Side-Chain Chemistry at the Surface of a Nocardia Cold-Shock Domain

An exposed sheet of aromatic rings, bordered by loops carrying lysine and arginine, sets a binder two chemical tasks: to shield the rings from water, and to accommodate the charges beside them. Such is the site on the target here, a cold-shock domain (CSD)-containing protein from Nocardia.

Target sequence: MKTGIVAWYDVKLGYGFIARGAGEKDLFVHFSGLADRDARIPVAGDAVVFDIEVGLRGPKAVNARILAGPGGEPQPAAVPERR

Starting design, a 94-residue minibinder: GPGEGYSPAQIRAAREAVRKRAEKEGASEYTVMGLEASLESFLKALKEGKLPPLQQLLSARALVQKASFLSKEDKKAFIAIIDGFKARLEKAAQ

Predicted structure:
């Protein structure tokens, strides 16, 4: 079980990337790798927990679940544009 | 069902087409990963007697349209799978 911060997620294309620790490349995550039960669409800055599945095309996040929204707050809904 | 464009055989054929095109013609690794993940999820949904969520179908369609490495024929086959699921979702929502 790993943690990271969503770097970006494109809802139109259904995938994005999770930033991990120092020296780690961003990790691919697809819509089908998001945990179904609590699905809101990830946004940049979300803290997430996930597992890594390594296939023929390299690593990707699976069972990804949002822990907190941007700024560390529990996320009840998509974050409004901040000012 | 059979003849609606989203049978397990059609989904497996689309997966193979994506893999072969990616290997031969060079392709965006992440676009390929996204397409493969969508097709794998569609096959699982059929095996479980479920329907993919609408957002997943819309996202898969957008990915296919971006996938320049796929032939027009491969794109049509993939879209047929997606549209088959979408039609079932629309009918189930009635």
């Amino acid at each position: 079980m790993k943690t990271g911060i969503v770097a970006w997620y494109d809802v139109k294309l259904g995938y994005g990337f999770i930033a991990r620790g120092a020296g780690e490349k961003d990790l691919f995550v697809h819509f089908s790798g998001l945990a179904d039960r609590d699905a809101r669409i990830p946004v940049a800055g979300d803290a997430v927990v996930f597992d890594i599945e390594v296939g023929l095309r390299g690593p990707k996040a699976v069972n990804a679940r949002i822990l907190a929204g941007p700024g560390g707050e529990p996320q009840p809904a998509a974050v409004p544009e901040r000012r | 069902g059979p003849g609606e464009g989203y049978s397990p055989a059609q989904i497996r054929a689309a997966r193979e087409a994506v893999r072969k095109r990616a290997e031969k013609e060079g392709a965006s690794e992440y676009t390929v990963m996204g397409l493969e993940a969508s097709l794998e999820s569609f096959l699982k949904a059929l095996k479980e007697g479920k329907l993919p969520p609408l957002q997943q179908l819309l996202s898969a369609r957008a990915l296919v349209q971006k996938a320049s490495f796929l032939s027009k024929e491969d794109k049509k086959a993939f879209i047929a799978i997606i549209d088959g699921f979408k039609a079932r979702l629309e009918k189930a929502a009635q």

The structures and the direction of each binding change come from computation, and neither has been confirmed by measurement.

At the outset, the binder's second helix lies against the target's Tyr15, Phe17, Phe28, His30 and Arg57. Its third helix and the preceding loop meet the target's Val11, Lys12, Leu13, Tyr15 and Phe31. Each design below is made from, and compared with, the best so far, called the incumbent. Changes always refer to binder residues.

1. Tyr30Trp/Ser41Gln alters the second helix, where Tyr30 rests on the target's Tyr15 and Phe17 and Ser41 grazes its Ser32. In silico, this variant's affinity declines relative to the starting design, which remains the incumbent. No reliable bound arrangement emerges. Both side chains grow, so either could crowd the interface, and their effects cannot be separated.

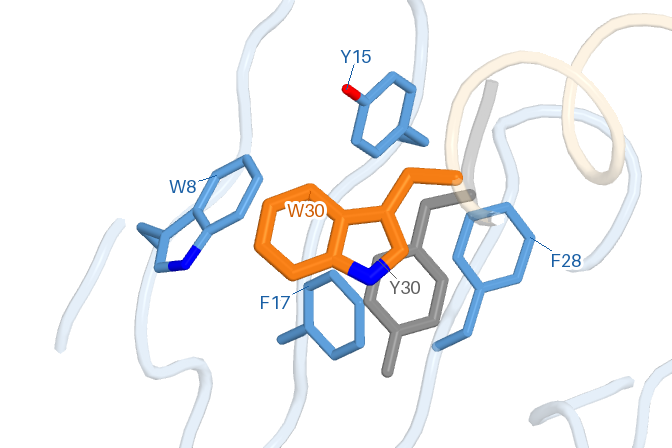
Tyr30Trp beside the target's Trp8, Tyr15, Phe17 and Phe28, with the old side chain gray, the new one orange and target residues blue. Dashes in these pictures mark polar contacts in a single prediction; the text counts only contacts that most of the models share.

2. Ala22Trp enlarges a first-helix residue that only brushes the target's Arg57. Relative to the incumbent, the change weakens the predicted association and is set aside. The tryptophan does pack against Arg57, but the binder's Glu40 now lies near the target's Glu53. Repulsion between these carboxylates may outweigh the added packing.

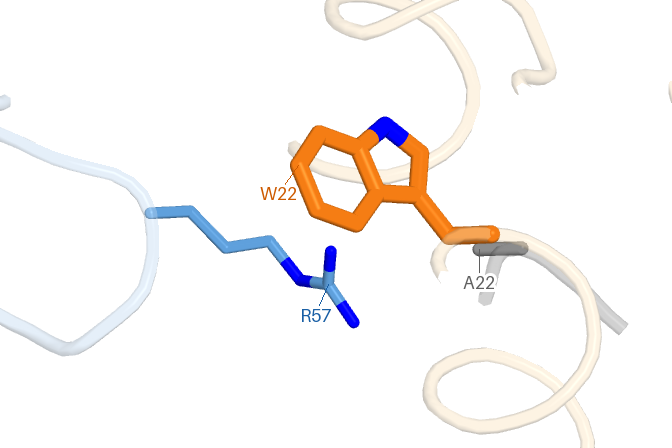
Ala22Trp beside the target's Arg57.

3. Glu40Ser removes a second-helix carboxylate in marginal contact with the target's Lys60. The computed verdict is greatly reduced binding, and Glu40 stays. The complex can no longer be modelled with confidence. Attraction between opposite charges does not require close packing, so the glutamate may contribute more than its slight contact suggests.

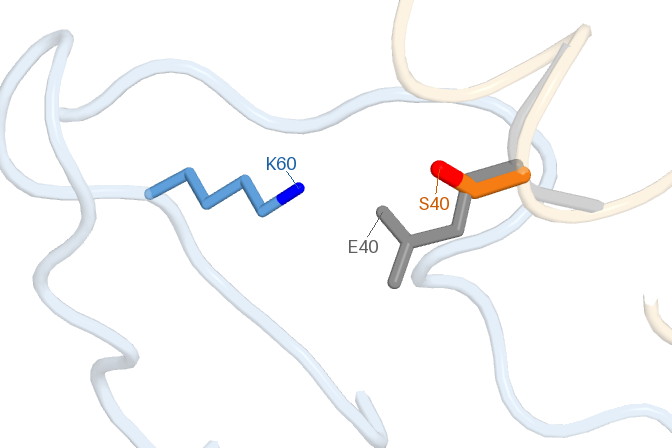
Glu40Ser, overlaid on the incumbent's pose, beside the target's Lys60.

4. Glu29Ser/Pro53Trp replaces a second-helix glutamate at the fringe of the target's Arg57 and a loop proline lying against its Phe31. Introducing the pair sharply decreases predicted affinity, and neither change is kept. The binder's placement becomes uncertain. Losing a charge near the arginine could be responsible, as could exchanging a compact, rigid ring for a bulky indole.

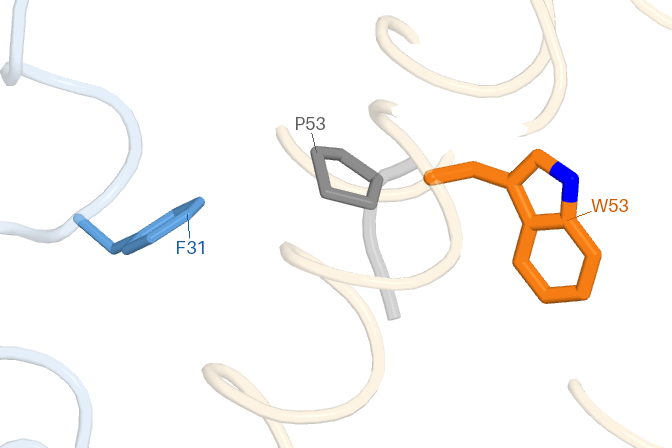
Pro53Trp, overlaid on the incumbent's pose, beside the target's Phe31.

5. Gln56Glu turns an amide into a carboxylate in the third helix, where Gln56 packs against the target's Phe31. Applied to the incumbent, it is predicted to favor binding, and this design becomes the new incumbent. Glu56 keeps the Phe31 contact, while the binder's Ala62 loses its packing on the target's Lys12. These contacts do not explain the gain. A nearly unchanged shape with an added negative charge may suit the neighborhood of the target's Arg37, although no salt bridge appears.

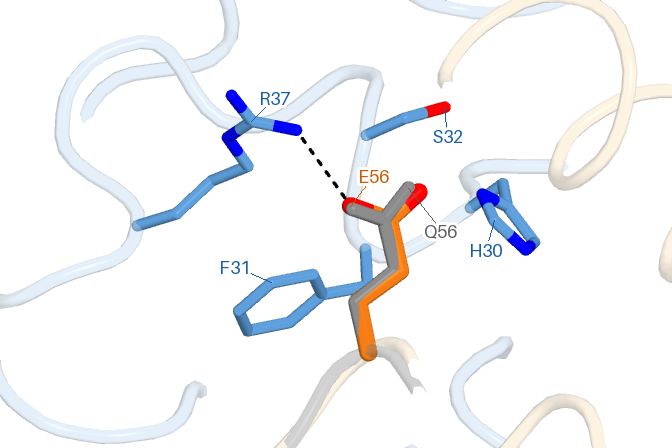
Gln56Glu among the target's His30, Phe31, Ser32 and Arg37.

6. Ala37Phe places an aromatic ring in the second helix, where the alanine sits against the target's His30. In silico, the variant's affinity falls far below the incumbent's, so the alanine is retained. No dependable complex is obtained. The helix probably approaches the sheet so closely here that a methyl group fits but a phenyl ring holds the surfaces apart.

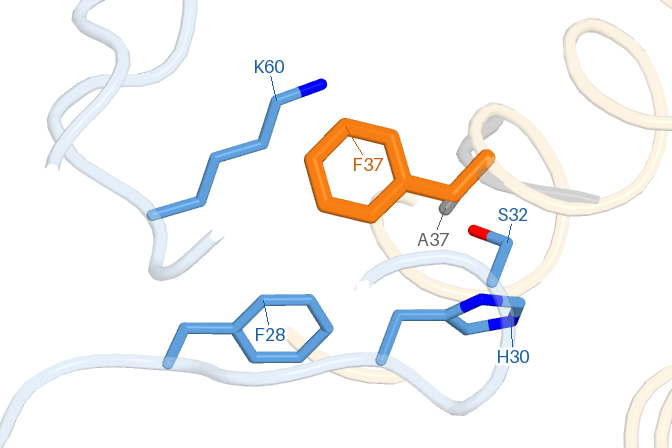
Ala37Phe among the target's Phe28, His30, Ser32 and Lys60.

7. Pro53Asn/Ser59Arg changes the loop and the third helix. In the incumbent, Pro53 contacts the target's Phe31 and Arg37, while Ser59 hydrogen-bonds to the backbone of the target's Val11 and Lys12 and packs on its Leu13. The pair greatly weakens the modelled association and is discarded. With no convincing pose, the cause is open: asparagine lacks proline's rigidity, and arginine brings length and positive charge to a close contact near the target's Lys12.

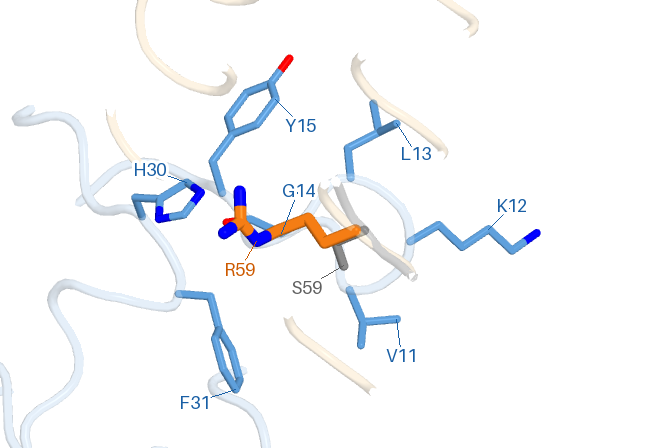
Ser59Arg, overlaid on the incumbent's pose, beside the target's Val11, Lys12 and Leu13.

8. Gly34Ala adds a methyl group to a second-helix residue whose backbone hydrogen-bonds to the target's His30. The predicted verdict is essentially unchanged binding, and the incumbent keeps its glycine. Ala34 preserves the hydrogen bond and also touches the target's Tyr15. There seems to be room for a methyl group, though the extra contact brings no evident benefit.

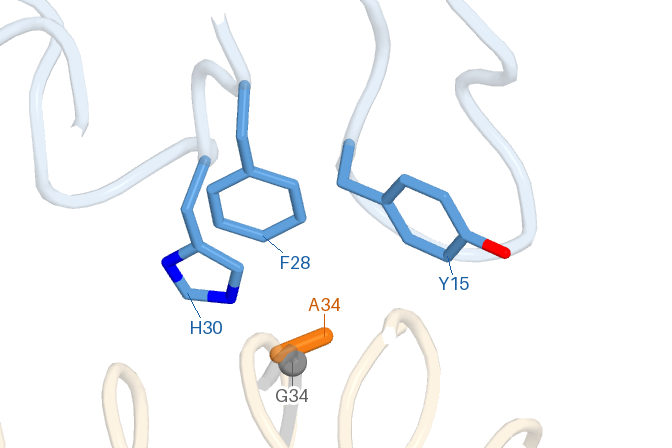
Gly34Ala among the target's Tyr15, Phe28 and His30.

9. Ser59Trp replaces only the third-helix serine that hydrogen-bonds to the backbone of the target's Val11 and Lys12 and lies against its Leu13. Introducing it decreases computed affinity severely, and Ser59 stays. The binder finds no well-defined position on the target. Together with the arginine of design 7, this suggests that the position needs a small polar group able to sit close to the target's main chain.

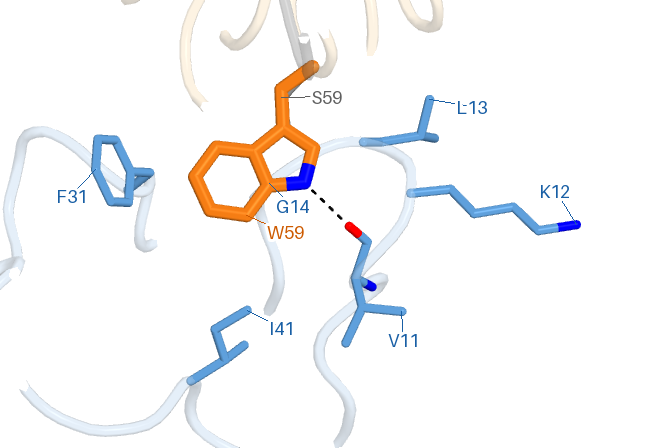
Ser59Trp beside the target's Val11, Lys12, Leu13 and Gly14.

10. Lys66Ala shortens a third-helix residue that packs against the target's Leu13. Applied to the incumbent, it is expected to disfavor binding and is not adopted. Ala66 makes no persistent contact with the target, although the binder's Ala62 regains its packing on the target's Lys12. Lysine's methylene chain probably serves as a hydrophobic cover for the leucine, which alanine cannot reach.

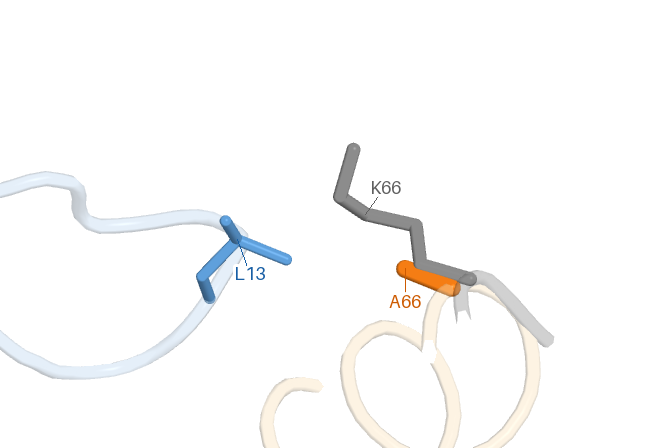
Lys66Ala beside the target's Leu13.

11. Val32Ile/Pro53Ala extends a second-helix valine that contacts the target's Arg57 and removes the proline ring from beside its Phe31 and Arg37. In silico, affinity drops steeply relative to the incumbent, and both changes are dropped. The bound geometry is unresolved. Every design replacing Pro53 has fared badly, consistent with a role in packing or in shaping the loop, but each also carries a second change.

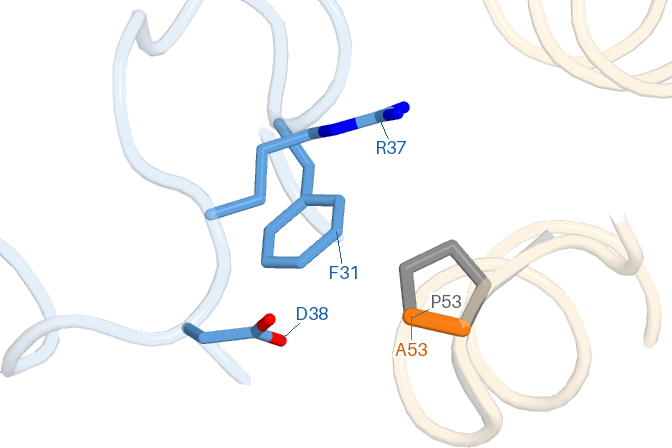
Pro53Ala, overlaid on the incumbent's pose, near the target's Phe31, Arg37 and Asp38.

12. Glu56Ala truncates the third-helix glutamate lying against the target's Phe31. Relative to the incumbent, it markedly weakens the predicted association, so Glu56 is kept. No trustworthy pose remains. The preference at this position runs from glutamate through glutamine to, apparently, alanine, suggesting that side-chain length supplies packing on the ring and that the charge adds a further benefit.

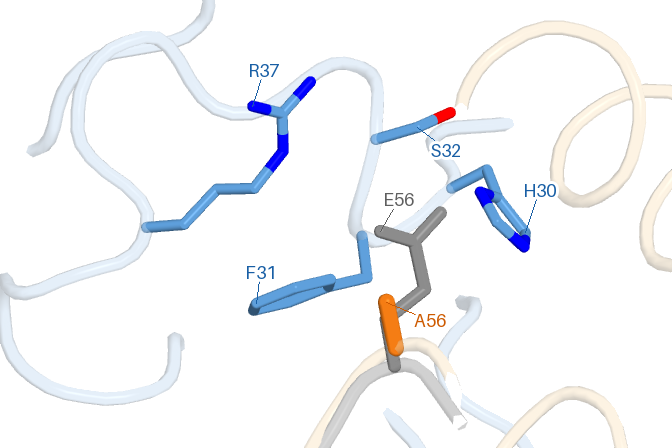
Glu56Ala among the target's His30, Phe31, Ser32 and Arg37.

13. Glu29Thr/Leu63Tyr replaces the glutamate that skirts the target's Arg57 and a third-helix leucine seated on its Leu13 and Tyr15. The modelled verdict is much reduced binding, and the incumbent stands. The docking is again uncertain. Tyrosine may be too long and flat for the leucine's place, but the lost charge at position 29 is also a candidate, as in design 4.

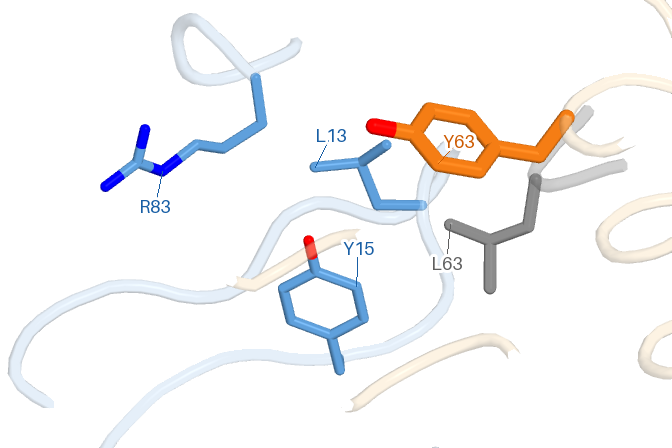
Leu63Tyr near the target's Leu13, Tyr15 and Arg83.

14. Glu36Trp/Ser41Gly alters the second helix, where Glu36 packs against the target's Arg57 and forms a salt bridge with it, and Ser41 lightly touches its Ser32. Introducing the pair greatly decreases predicted affinity, and it is not carried forward. Trp36 has no stable target contact, Gly41 still grazes Ser32, and the binder's Ala37 gains a backbone hydrogen bond to that serine. The lost salt bridge is a likely cause, though glycine may also destabilize the helix.

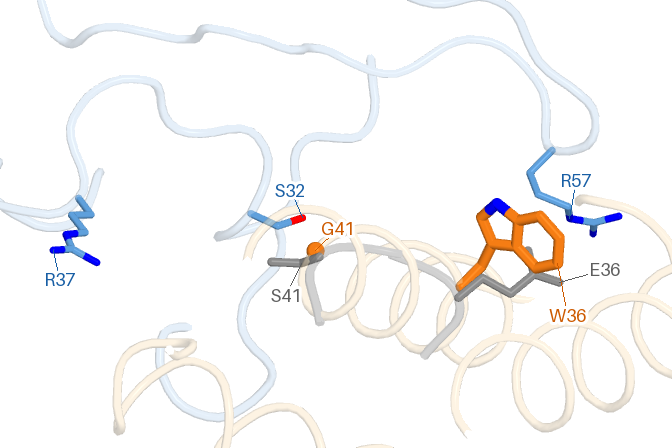
Glu36Trp/Ser41Gly with the target's Ser32, Arg37 and Arg57.

15. Arg19Trp/Gly34Leu changes a first-helix arginine that scarcely reaches the target's Arg57 and the glycine whose backbone bonds to its His30. Applied to the incumbent, the pair strongly disfavors binding in the model and is rejected. No credible complex results. Since alanine is tolerated at position 34, leucine may simply exceed the available space, although the tryptophan could share responsibility.

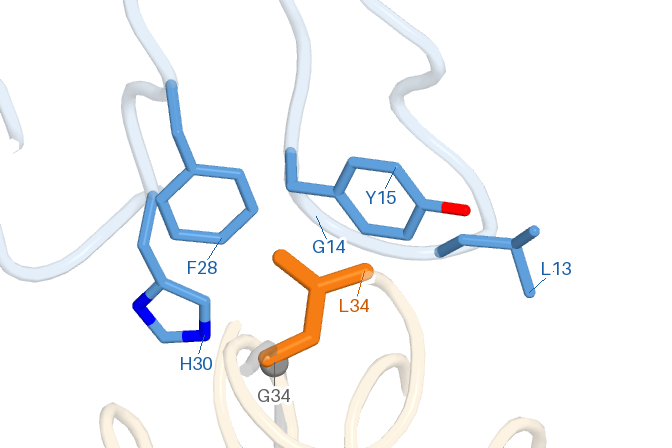
Gly34Leu, overlaid on the incumbent's pose, near the target's Tyr15, Phe28 and His30.

16. Tyr30Arg/Ala62Glu replaces the second-helix tyrosine on the target's Tyr15 and Phe17 and a third-helix alanine in faint contact with its Lys12 and Leu13. In silico, affinity improves over the incumbent, and this design succeeds it, with Glu56 retained. Arg30 packs on the same aromatic residues, and Glu62 packs against Lys12. Arginine may offer the rings a cation–π interaction, while glutamate brings reach and a complementary charge to the lysine. Neither change is tested alone, so the gain belongs to the pair.

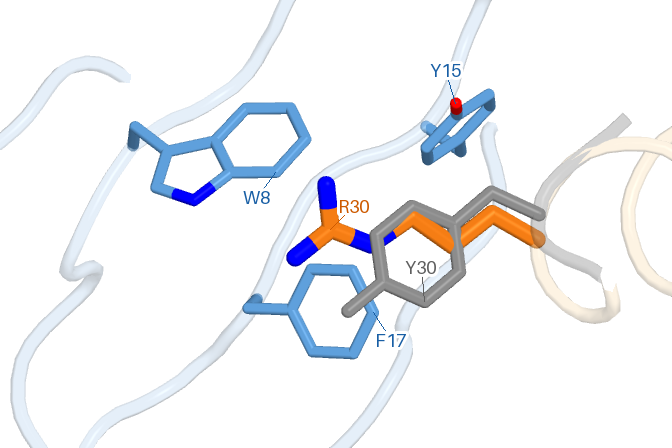
Tyr30Arg beside the target's Trp8, Tyr15 and Phe17.

17. Leu63Lys puts a charge in the third helix, where the leucine contacts the target's Leu13 and Tyr15. Relative to the incumbent, it greatly weakens the computed association, and Leu63 stays. The binder cannot be placed reliably. Burying an ammonium group against nonpolar surface is probably costly. Considered with the tyrosine of design 13, this points to a preference for a branched aliphatic side chain.

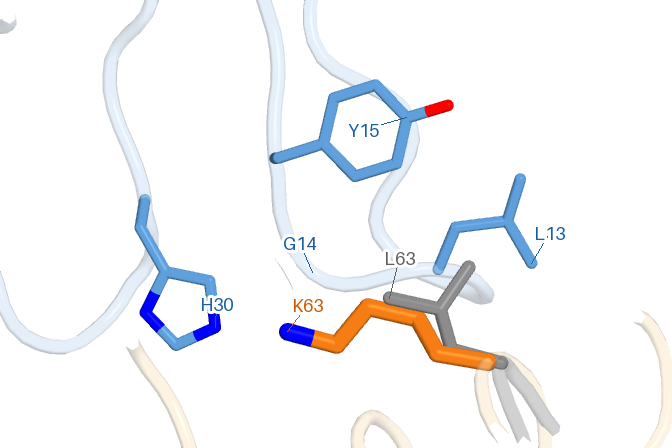
Leu63Lys, overlaid on the incumbent's pose, near the target's Leu13, Gly14, Tyr15 and His30.

The best design overall is design 16, which carries Tyr30Arg/Gln56Glu/Ala62Glu. Its interface is modelled with confidence, and it is predicted to bind far better than the starting design. In this complex the binder's Glu40 forms a salt bridge with the target's Lys60, in keeping with the cost of removing it in design 3.

Final sequence: GPGEGYSPAQIRAAREAVRKRAEKEGASERTVMGLEASLESFLKALKEGKLPPLQELLSARELVQKASFLSKEDKKAFIAIIDGFKARLEKAAQ

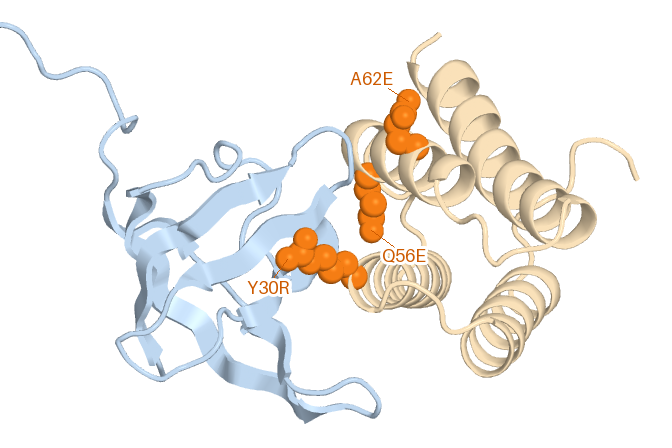
The whole final complex, with the target pale blue, the binder pale orange and the side chains that differ from the start as orange spheres.

The predictions favor a close-fitting binder that covers the target's nonpolar surface and meets its basic residues with carboxylates. On the binder, that means glutamate at 36 for the target's Arg57, at 40 for its Lys60, and at 56 against its Phe31. Glutamate at 62, by the target's Lys12, is favored jointly with arginine at 30, over its Tyr15 and Phe17. The target's Leu13 is well served by leucine at 63 and the long chain of lysine at 66.

Where the chains approach closely, the predictions favor small binder residues: glycine or alanine at 34 and alanine at 37 against the target's His30, and serine at 59 against the backbone of its Val11. The binder's Met33, Ser38 and Gln55 also make contacts but are untested, and the case for keeping Val32 and Pro53 rests on paired changes. The predictions argue against bulky rings at 22, 37 or 59, a positive charge at 63, shortening the side chains at 40, 56 or 66, and, more tentatively, bringing a carboxylate near the target's Glu53.